User: The target is a RadC-like JAB domain-containing protein from Eubacteriales.

Target sequence: MQNEHELEVVNVRLVREPSLYSETPLNTPQAITELMADELSKYDREVMCVLNMKTNGQCINMNIASMGAINHTLISPREIFKSAILANASHVILLHNHRRKGMLTY

Starting nanobody, numbered sequentially along the chain: QVQLVESGGGLVQPRGSLRLSCAASGFTVSKALTSWYRQAPGKEREMVSTIMGSIAFPNYSDSVKGRFTISRDNAKNTVYLHMNSLKPEDTAVYYCNASRKGLDPWGQGTQVTVSS

Backbone model:
């Protein structure tokens, strides 16, 4: 029997994965976007990356918001912005293979 | 010839563990985006986990985060899915797929059954 007298309590956190490595410095958003655009161009599956940005233009981290979709057309705003909210990003840069990249400020 | 062969499925008790293998031949797995999908009876095939080619970056669906780990052994040209804390809801046929320009092979699938 399900325990009707309990409410599950959770925390919400970003989970750290192994860092992206490059022999050239990744100290600008342009360097990061160029590396990822090159990587994403190798695949026929759609991949959406979110770069979470500080107000001063430095990158906080990267989240891959959509990967491996078989037939895709819709990218959920919820999935795009989960990591941005948790990272306290001021804005994001979106990278999407075979289409375009864009910047969304919220 | 380009081929993916899954193995490692089986019957396991709840909270148990399994390791699935996806052995690739005819192409280099580290140059493809390799994914695990699953399909339960009466449901659509859904993505479980994916690992990017040259940067080996993993990704997971929300339903398996914290319980499953994807990894790759380049010397064996094989991708693994380490499944821990298994639940009856994880019961499905698990498929391996590799995506690269001009290539989109699928494996035959391997059954995972988590007893209730």
């Amino acid at each position: 029997m399900q325990n009707e007298h309990e409410l599950e309590v959770v925390n919400v956190r970003l989970v750290r994965e192994p860092s992206l490595y490059s022999e050239t410095p990744l100290n600008t958003p342009q360097a990061i976007t160029e590396l990822m655009a090159d990587e994403l161009s190798k695949y026929d599956r759609e991949v959406m990356c979110v770069l979470n940005m500080k107000t001063n233009g430095q990158c906080i981290n990267m989240n891959i918001a959509s990967m491996g979709a078989i037939n895709h057309t819709l990218i959920s705003p919820r999935e795009i912005f989960k990591s941005a909210i948790l990272a306290n990003a001021s804005h994001v840069i979106l990278l999407h293979n075979h289409r375009r990249k864009g910047m969304l400020t919220y | 010839q380009v081929q993916l062969v899954e193995s490692g499925g089986g019957l396991v008790q709840p909270r148990g563990s399994l390791r699935l293998s996806c052995a690739a031949s005819g192409f280099t797995v580290s140059k493809a985006l390799t994914s695990w999908y699953r399909q339960a009876p009466g449901k659509e095939r859904e993505m479980v986990s994916t690992i990017m080619g040259s940067i080996a970056f993993p990704n997971y669906s929300d339903s398996v985060k914290g319980r499953f780990t994807i990894s790759r052994d380049n010397a064996k040209n094989t991708v693994y899915l380490h499944m821990n804390s298994l639940k009856p809801e994880d019961t499905a046929v698990y498929y391996c797929n590799a995506s690269r320009k001009g290539l989109d092979p699928w494996g035959q699938g391997t059954q995972v059954t988590v007893s209730s």

Reply: All structures and effects on binding described here are computed predictions, not laboratory measurements.

User: The first step is p.Ile55Tyr, in the binder's CDR2. What happens?

Reply: Predicted affinity increases, and this variant becomes the current lead. Ile55 lies against target Leu20 and Met36, whereas tyrosine keeps Leu20 and trades Met36 for the helix residues Leu35 and Glu39. Binder Phe57 also picks up target Ser19, Leu20 and Met36. The broad ring may cover this partly hydrophobic surface more fully.

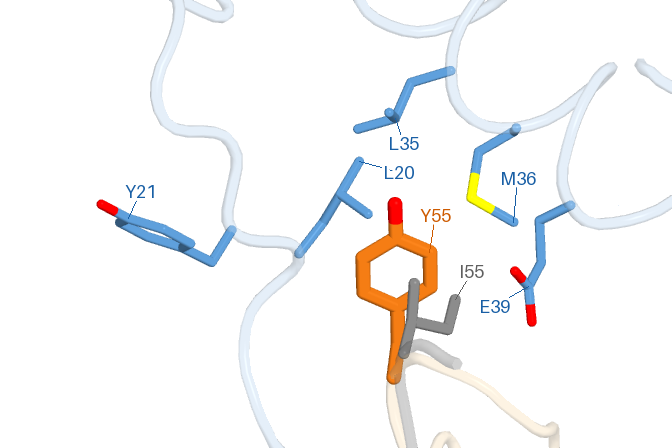
The p.Ile55Tyr edit, with the old side chain gray, the new one orange and target residues, including Leu20, Leu35, Met36 and Glu39, blue. The close-ups each come from a single predicted structure, whose polar contacts are dashed; the text counts only contacts that most of the models share.

User: What about p.Leu33Pro, in CDR1?

Reply: It scores far below the current lead. Leu33 rests on target Tyr43 and Met67, but the proline variant cannot be placed reliably, so its contacts are unknown. Proline is shorter and restricts the backbone, and either property could disturb the fit.

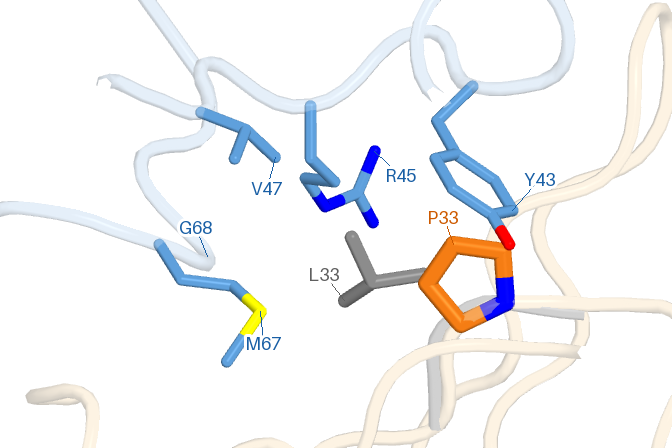
The p.Leu33Pro variant laid onto the earlier design's pose, near target Tyr43, Arg45 and Met67.

User: How does p.Lys31Gln, in the same loop, fare?

Reply: Predicted affinity is essentially unchanged, so lysine stays. Both side chains only graze target Tyr43, which suggests that the charge here matters little.

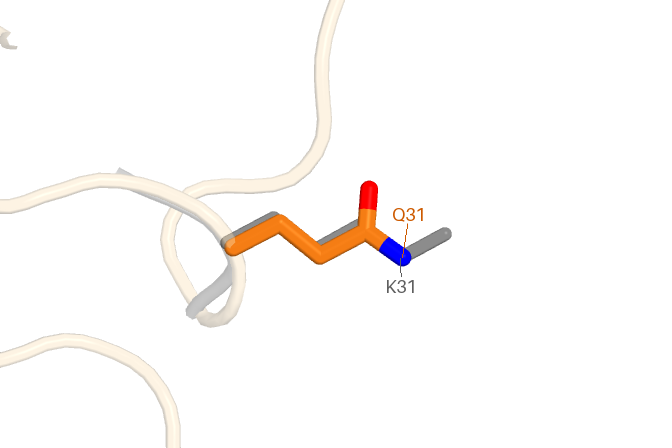
The p.Lys31Gln edit, with no target residue near enough to draw.

User: Back in CDR2, what does p.Phe57Ile do?

Reply: It gives a better predicted binder and is carried forward. Isoleucine keeps the ring's contacts with target Leu20, Met36, Met62 and Ile64, giving up Ser19. Nearby, binder Asn59 gains target Ile64, while binder Met52 leaves target Glu39. A compact, branched side chain probably fits this hydrophobic patch more comfortably than a ring.

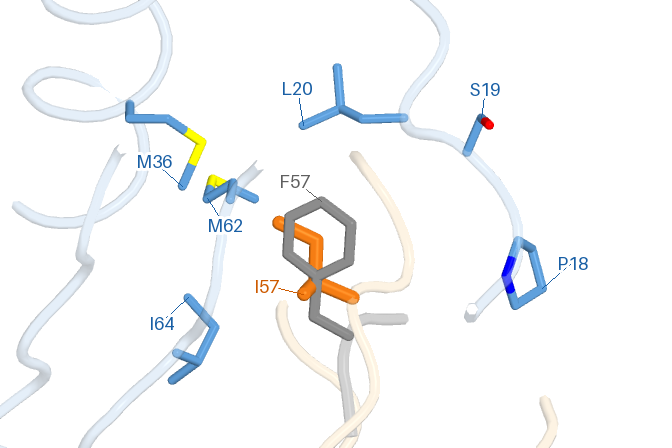
The p.Phe57Ile edit among target Leu20, Met36, Met62 and Ile64.

User: The next step is p.Asn97Trp, in CDR3. How does it compare?

Reply: It is far inferior by the score. Asn97 hydrogen-bonds to target Arg45, while tryptophan yields no dependable model of the complex. The large indole may simply lack room, though there are no contacts to confirm that.

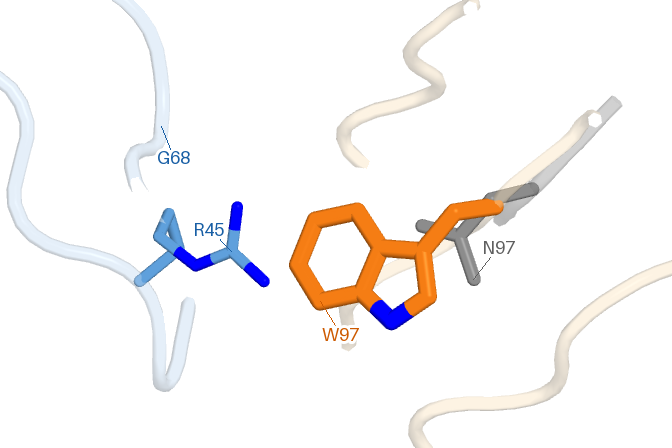
The p.Asn97Trp edit with target Arg45 and Gly68.

User: And p.Asn97Ser?

Reply: This scores about level with the current lead, which retains asparagine. Serine also hydrogen-bonds to target Arg45. Taken with the tryptophan result, that points to a position suited to small polar side chains.

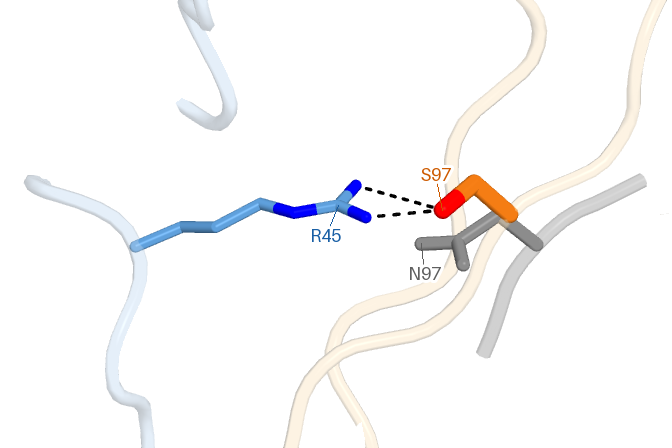
The p.Asn97Ser edit beside target Arg45.

User: What comes of p.Asn59Phe, in CDR2?

Reply: The edit is expected to enhance affinity, and it joins the current lead. Asparagine touches Ile64 and Met67 on a target strand, and phenylalanine adds Ser66, plausibly giving that largely nonpolar stretch a better cover. Target Arg45 changes partners too, gaining contact with binder Leu33 and a hydrogen bond with binder Ser35 while losing its salt bridge to binder Asp104. The backbone hydrogen bond from binder Gly53 to target Tyr43 also disappears.

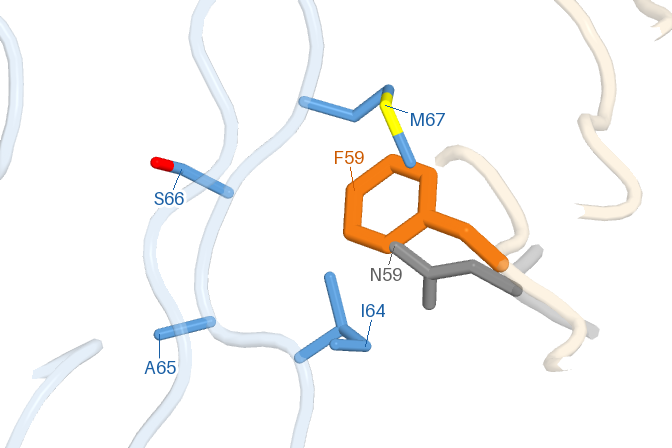
The p.Asn59Phe edit alongside target Ile64, Ala65, Ser66 and Met67.

User: How does p.Leu33Tyr, in CDR1, turn out?

Reply: Predicted affinity decreases sharply. Leucine now sits against target Tyr43, Arg45 and Met67, and tyrosine exchanges Met67 for Val47. Binder Met47 also loses target Met67, while binder Met52 gains it at the expense of target Leu40 and Tyr43. The larger ring seems to unsettle the surrounding packing.

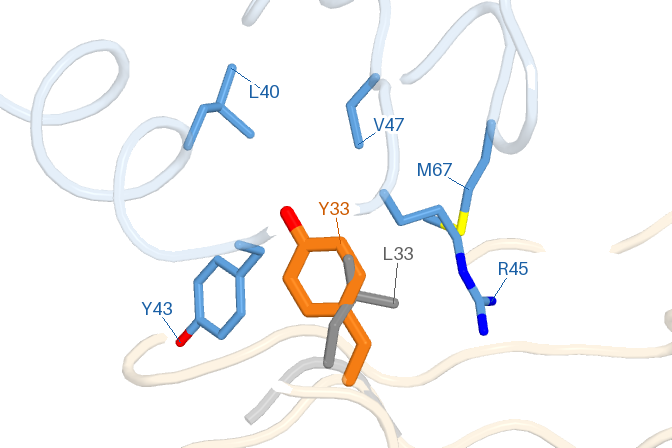
The p.Leu33Tyr edit among target Leu40, Tyr43, Arg45, Val47 and Met67.

User: What is the effect of p.Lys31Ile, also in CDR1?

Reply: The variant is comparable by the score and is not adopted. Isoleucine, like lysine, only brushes target Tyr43, although binder Lys101 gains contact with that tyrosine. Charged, polar and hydrophobic residues all fare alike here, as might be expected at the rim of an interface.

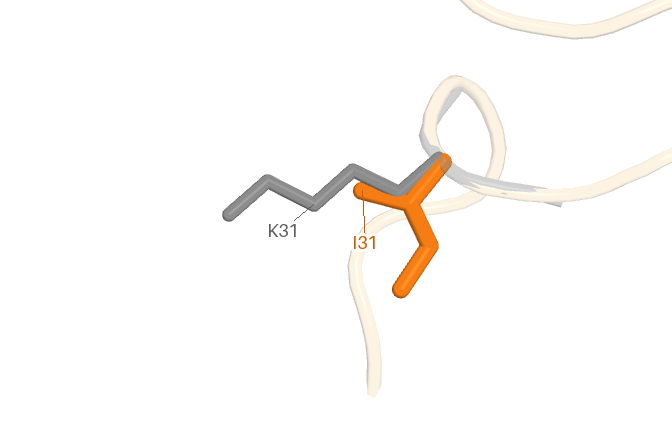
The p.Lys31Ile edit, with no target residue within drawing distance.

User: And p.Leu33Thr?

Reply: It makes a much poorer predicted binder. Threonine loses leucine's contacts with target Arg45 and Met67 and scarcely reaches Tyr43. Binder Met52 shifts from target Val47 to Met67, and binder Met47 and Ile57 lose target Met67 and Met62, respectively. Given the proline and tyrosine results, the site appears to need leucine's particular size and shape.

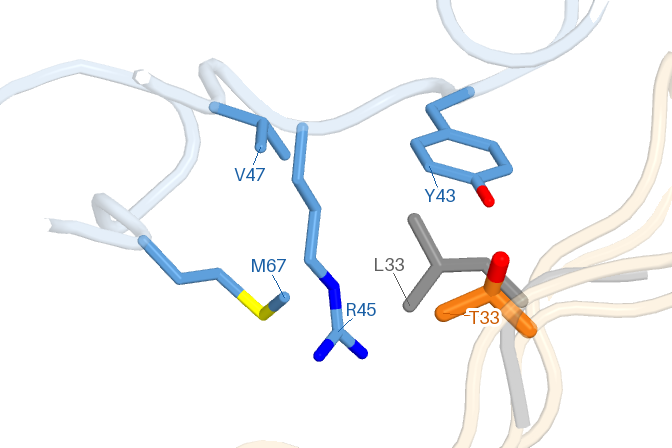
The p.Leu33Thr edit near target Tyr43, Arg45, Val47 and Met67.

User: What does p.Leu103Met do in CDR3?

Reply: Predicted affinity holds about steady, and leucine remains. Neither side chain makes lasting contact with the target, which probably explains the indifference. Binder Lys101 again picks up target Tyr43 without evident benefit.

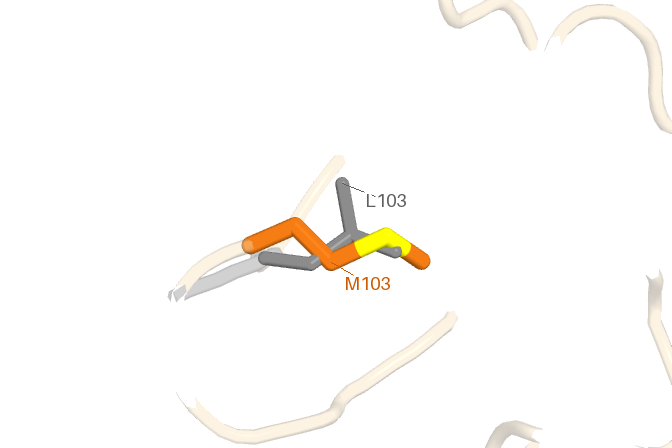
The p.Leu103Met edit, with no target residue close enough to show.

User: The next step is p.Tyr55Arg, in CDR2. What is the result?

Reply: It scores below the current lead. Arginine keeps tyrosine's contacts with target Leu20 and Leu35, forms a salt bridge with Glu39 and hydrogen-bonds to the backbone of Tyr21. Binder Gly53 also regains its bond to target Tyr43. However, binder Ser54 loses its backbone and side-chain hydrogen bonds to target Glu39, so the new salt bridge may displace interactions worth more than it supplies.

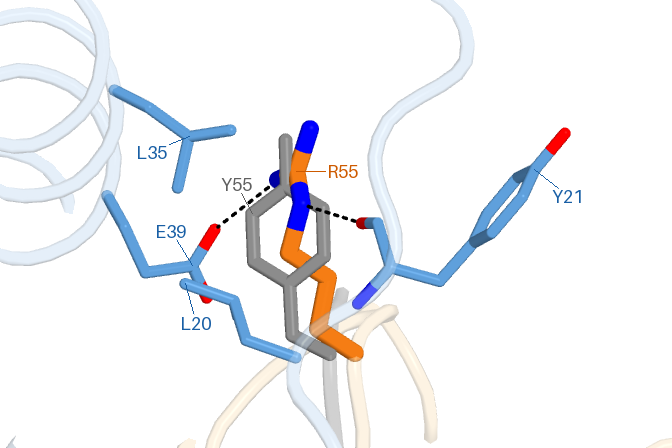
The p.Tyr55Arg edit with target Leu20, Tyr21, Leu35 and Glu39.

User: How about p.Ser99Tyr, in CDR3?

Reply: This is expected to reduce affinity greatly. Serine lightly touches target Tyr43 and Arg45, whereas tyrosine lies against Asp44 and Arg45 and hydrogen-bonds to Asp44. These added contacts do not explain the drop, though crowding against the target loop is one possibility.

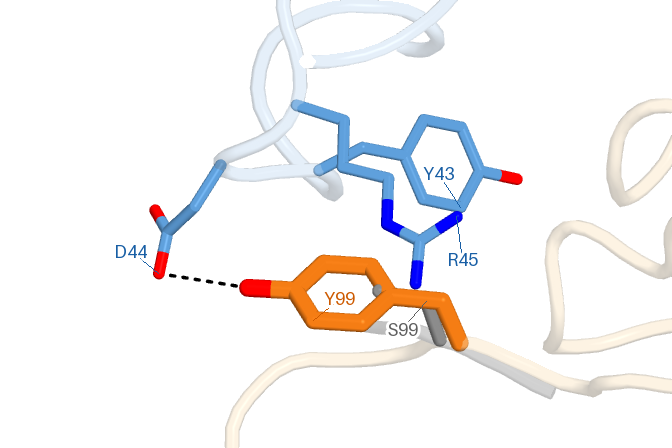
The p.Ser99Tyr edit beside target Tyr43, Asp44 and Arg45.

User: What happens with p.Gly53Arg, in CDR2?

Reply: The variant is markedly inferior by the score. Glycine only skims target Glu39 and Tyr43. Arginine presses against target Lys42 and Tyr43, with a backbone hydrogen bond to the latter, but its positive charge probably repels the lysine. Binder Leu33 and Asn97 also lose their hold on target Arg45, and binder Lys101 loses its hydrogen bond to the backbone of target Ser41.

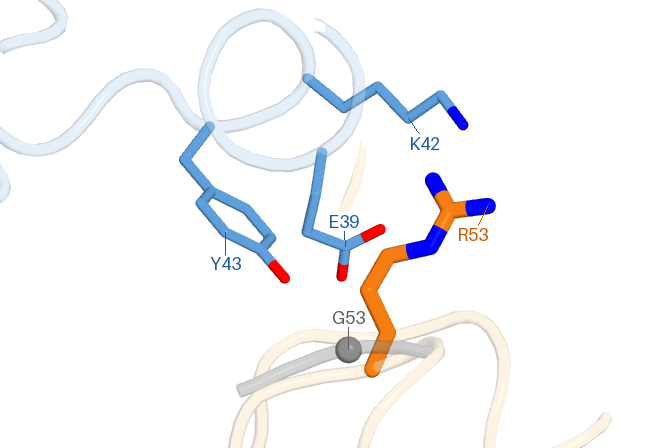
The p.Gly53Arg edit near target Glu39, Lys42 and Tyr43.

User: And p.Gly53Tyr, at the same position?

Reply: Predicted affinity decreases steeply here as well. Tyrosine reaches target Glu39, Lys42 and Tyr43, and binder Ser99 gains a hydrogen bond to target Asp44. Yet binder Met52 leaves target Leu40 and Val47 for Met67, which binder Met47 no longer touches. Since a neutral residue also does badly, charge alone is an unlikely explanation, and glycine's small size or backbone freedom may be what counts.

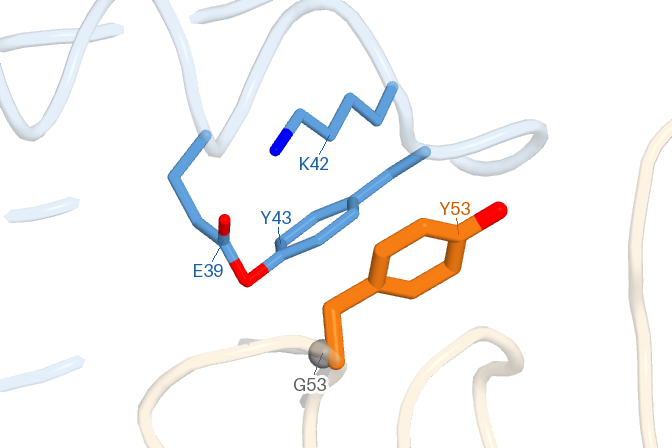
The p.Gly53Tyr edit with target Glu39, Lys42 and Tyr43.

User: Where does p.Arg100Lys, in CDR3, land?

Reply: It is a roughly equivalent predicted binder, so arginine is kept. Arginine leans on target Tyr43, while lysine makes only glancing contact with Lys42 and Asp44. That packing appears dispensable, at least when the positive charge is preserved.

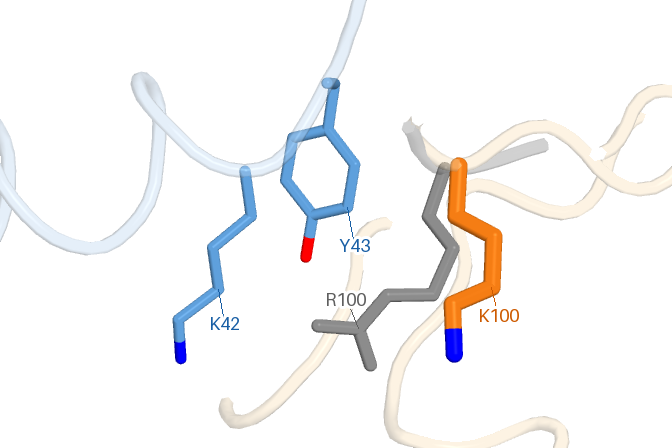
The p.Arg100Lys edit beside target Lys42 and Tyr43.

User: What does p.Phe59Leu do in CDR2?

Reply: It is expected to reduce affinity. Leucine holds on to target Ile64 and Met67 but misses Ser66. Other changes look helpful: the backbone of binder Gly102 bonds to target Asp44, binder Asp104 regains its salt bridge with target Arg45, and binder Asp62 is no longer near the like-charged target Glu79. The ring's wider coverage of the strand, which neither leucine nor asparagine matches, seems to matter more.

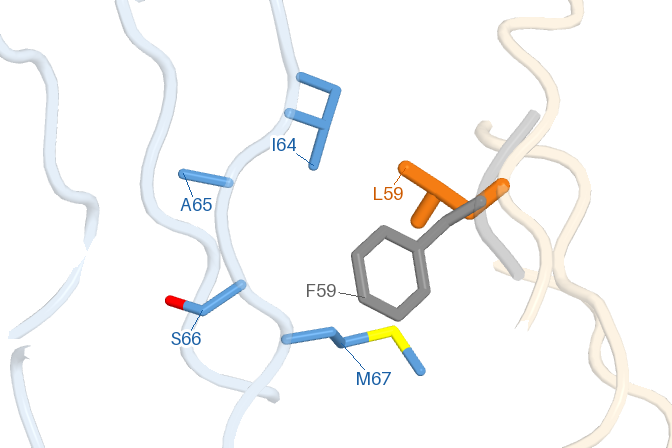
The p.Phe59Leu edit alongside target Ile64, Ser66 and Met67.

User: How does p.Ser35Arg, in CDR1, compare?

Reply: It scores far below the current lead. Serine's hydrogen bond to target Arg45 gives way to faint contacts with Arg45, Glu46, Val47 and Met67. Target Arg45 leaves binder Leu33 and engages binder Ser99 and Asp104. Binder Met47 loses target Met67, although binder Gly53 regains its bond to target Tyr43. A long, positive side chain likely fits poorly beside the target's own arginine.

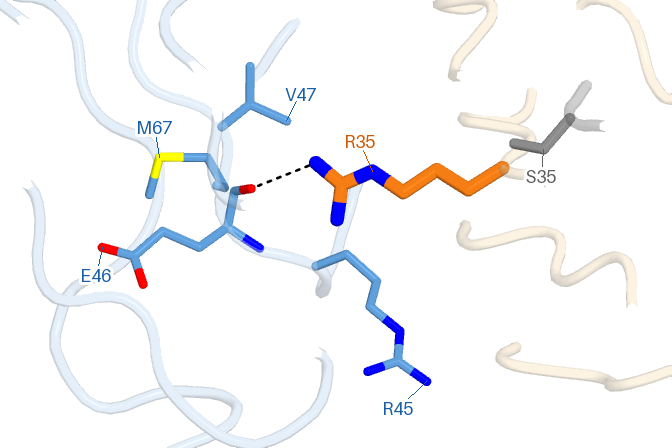
The p.Ser35Arg edit among target Arg45, Glu46, Val47 and Met67.

User: What about p.Ile57Tyr, in CDR2?

Reply: The result is a far poorer predicted binder. Tyrosine keeps target Met62 and Ile64 and hydrogen-bonds to the Ile64 backbone, but gives up Leu20 and Met36. Binder Met47 loses target Met67, while binder Gly53 recovers its bond to target Tyr43. The new hydrogen bonds apparently cannot replace the hydrophobic packing, consistent with isoleucine also scoring above phenylalanine here.

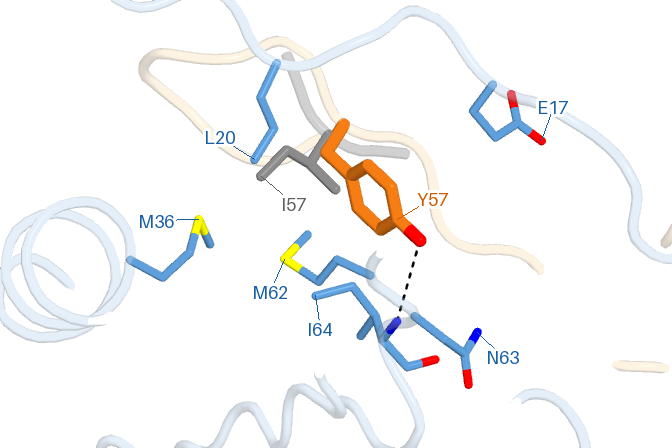
The p.Ile57Tyr edit with target Leu20, Met36, Met62 and Ile64.

User: Which design comes out best overall?

Reply: It is the current lead, carrying p.Ile55Tyr, p.Phe57Ile and p.Asn59Phe, all in CDR2. It is far superior to the starting nanobody by the score, and its interface is predicted with moderate confidence.

Final sequence: QVQLVESGGGLVQPRGSLRLSCAASGFTVSKALTSWYRQAPGKEREMVSTIMGSYAIPFYSDSVKGRFTISRDNAKNTVYLHMNSLKPEDTAVYYCNASRKGLDPWGQGTQVTVSS

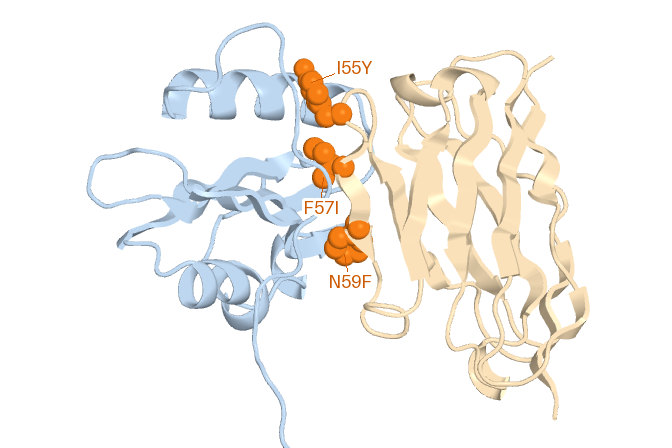
The whole final complex, with the target pale blue, the binder pale orange and the side chains that differ from the start as orange spheres.

User: So what does this target want from a binder?

Reply: The predictions favor a CDR2 shaped to the target's hydrophobic surface. That means an aromatic Tyr55 over target Leu20, Leu35 and Glu39, a compact Ile57 among target Leu20, Met36, Met62 and Ile64, and a broad Phe59 along target Ile64, Ser66 and Met67. Binder Met47, Thr50 and Met52 extend this packing, and binder Ser54 hydrogen-bonds to target Glu39, although no edit tests those positions directly.

Around target Tyr43 and Arg45, the predictions favor leucine at binder position 33, small hydrogen-bonding residues at 35 and 97, and keeping Gly53 and Ser99. Binder positions 31, 100 and 103 tolerate the edits tried but show no gain.

They disfavor bulky residues at binder positions 35, 53, 97 and 99, rings at 57, arginine at 55 and a smaller side chain at 59. An added hydrogen bond or salt bridge is not expected to help when it costs the packing or polar contacts already in place.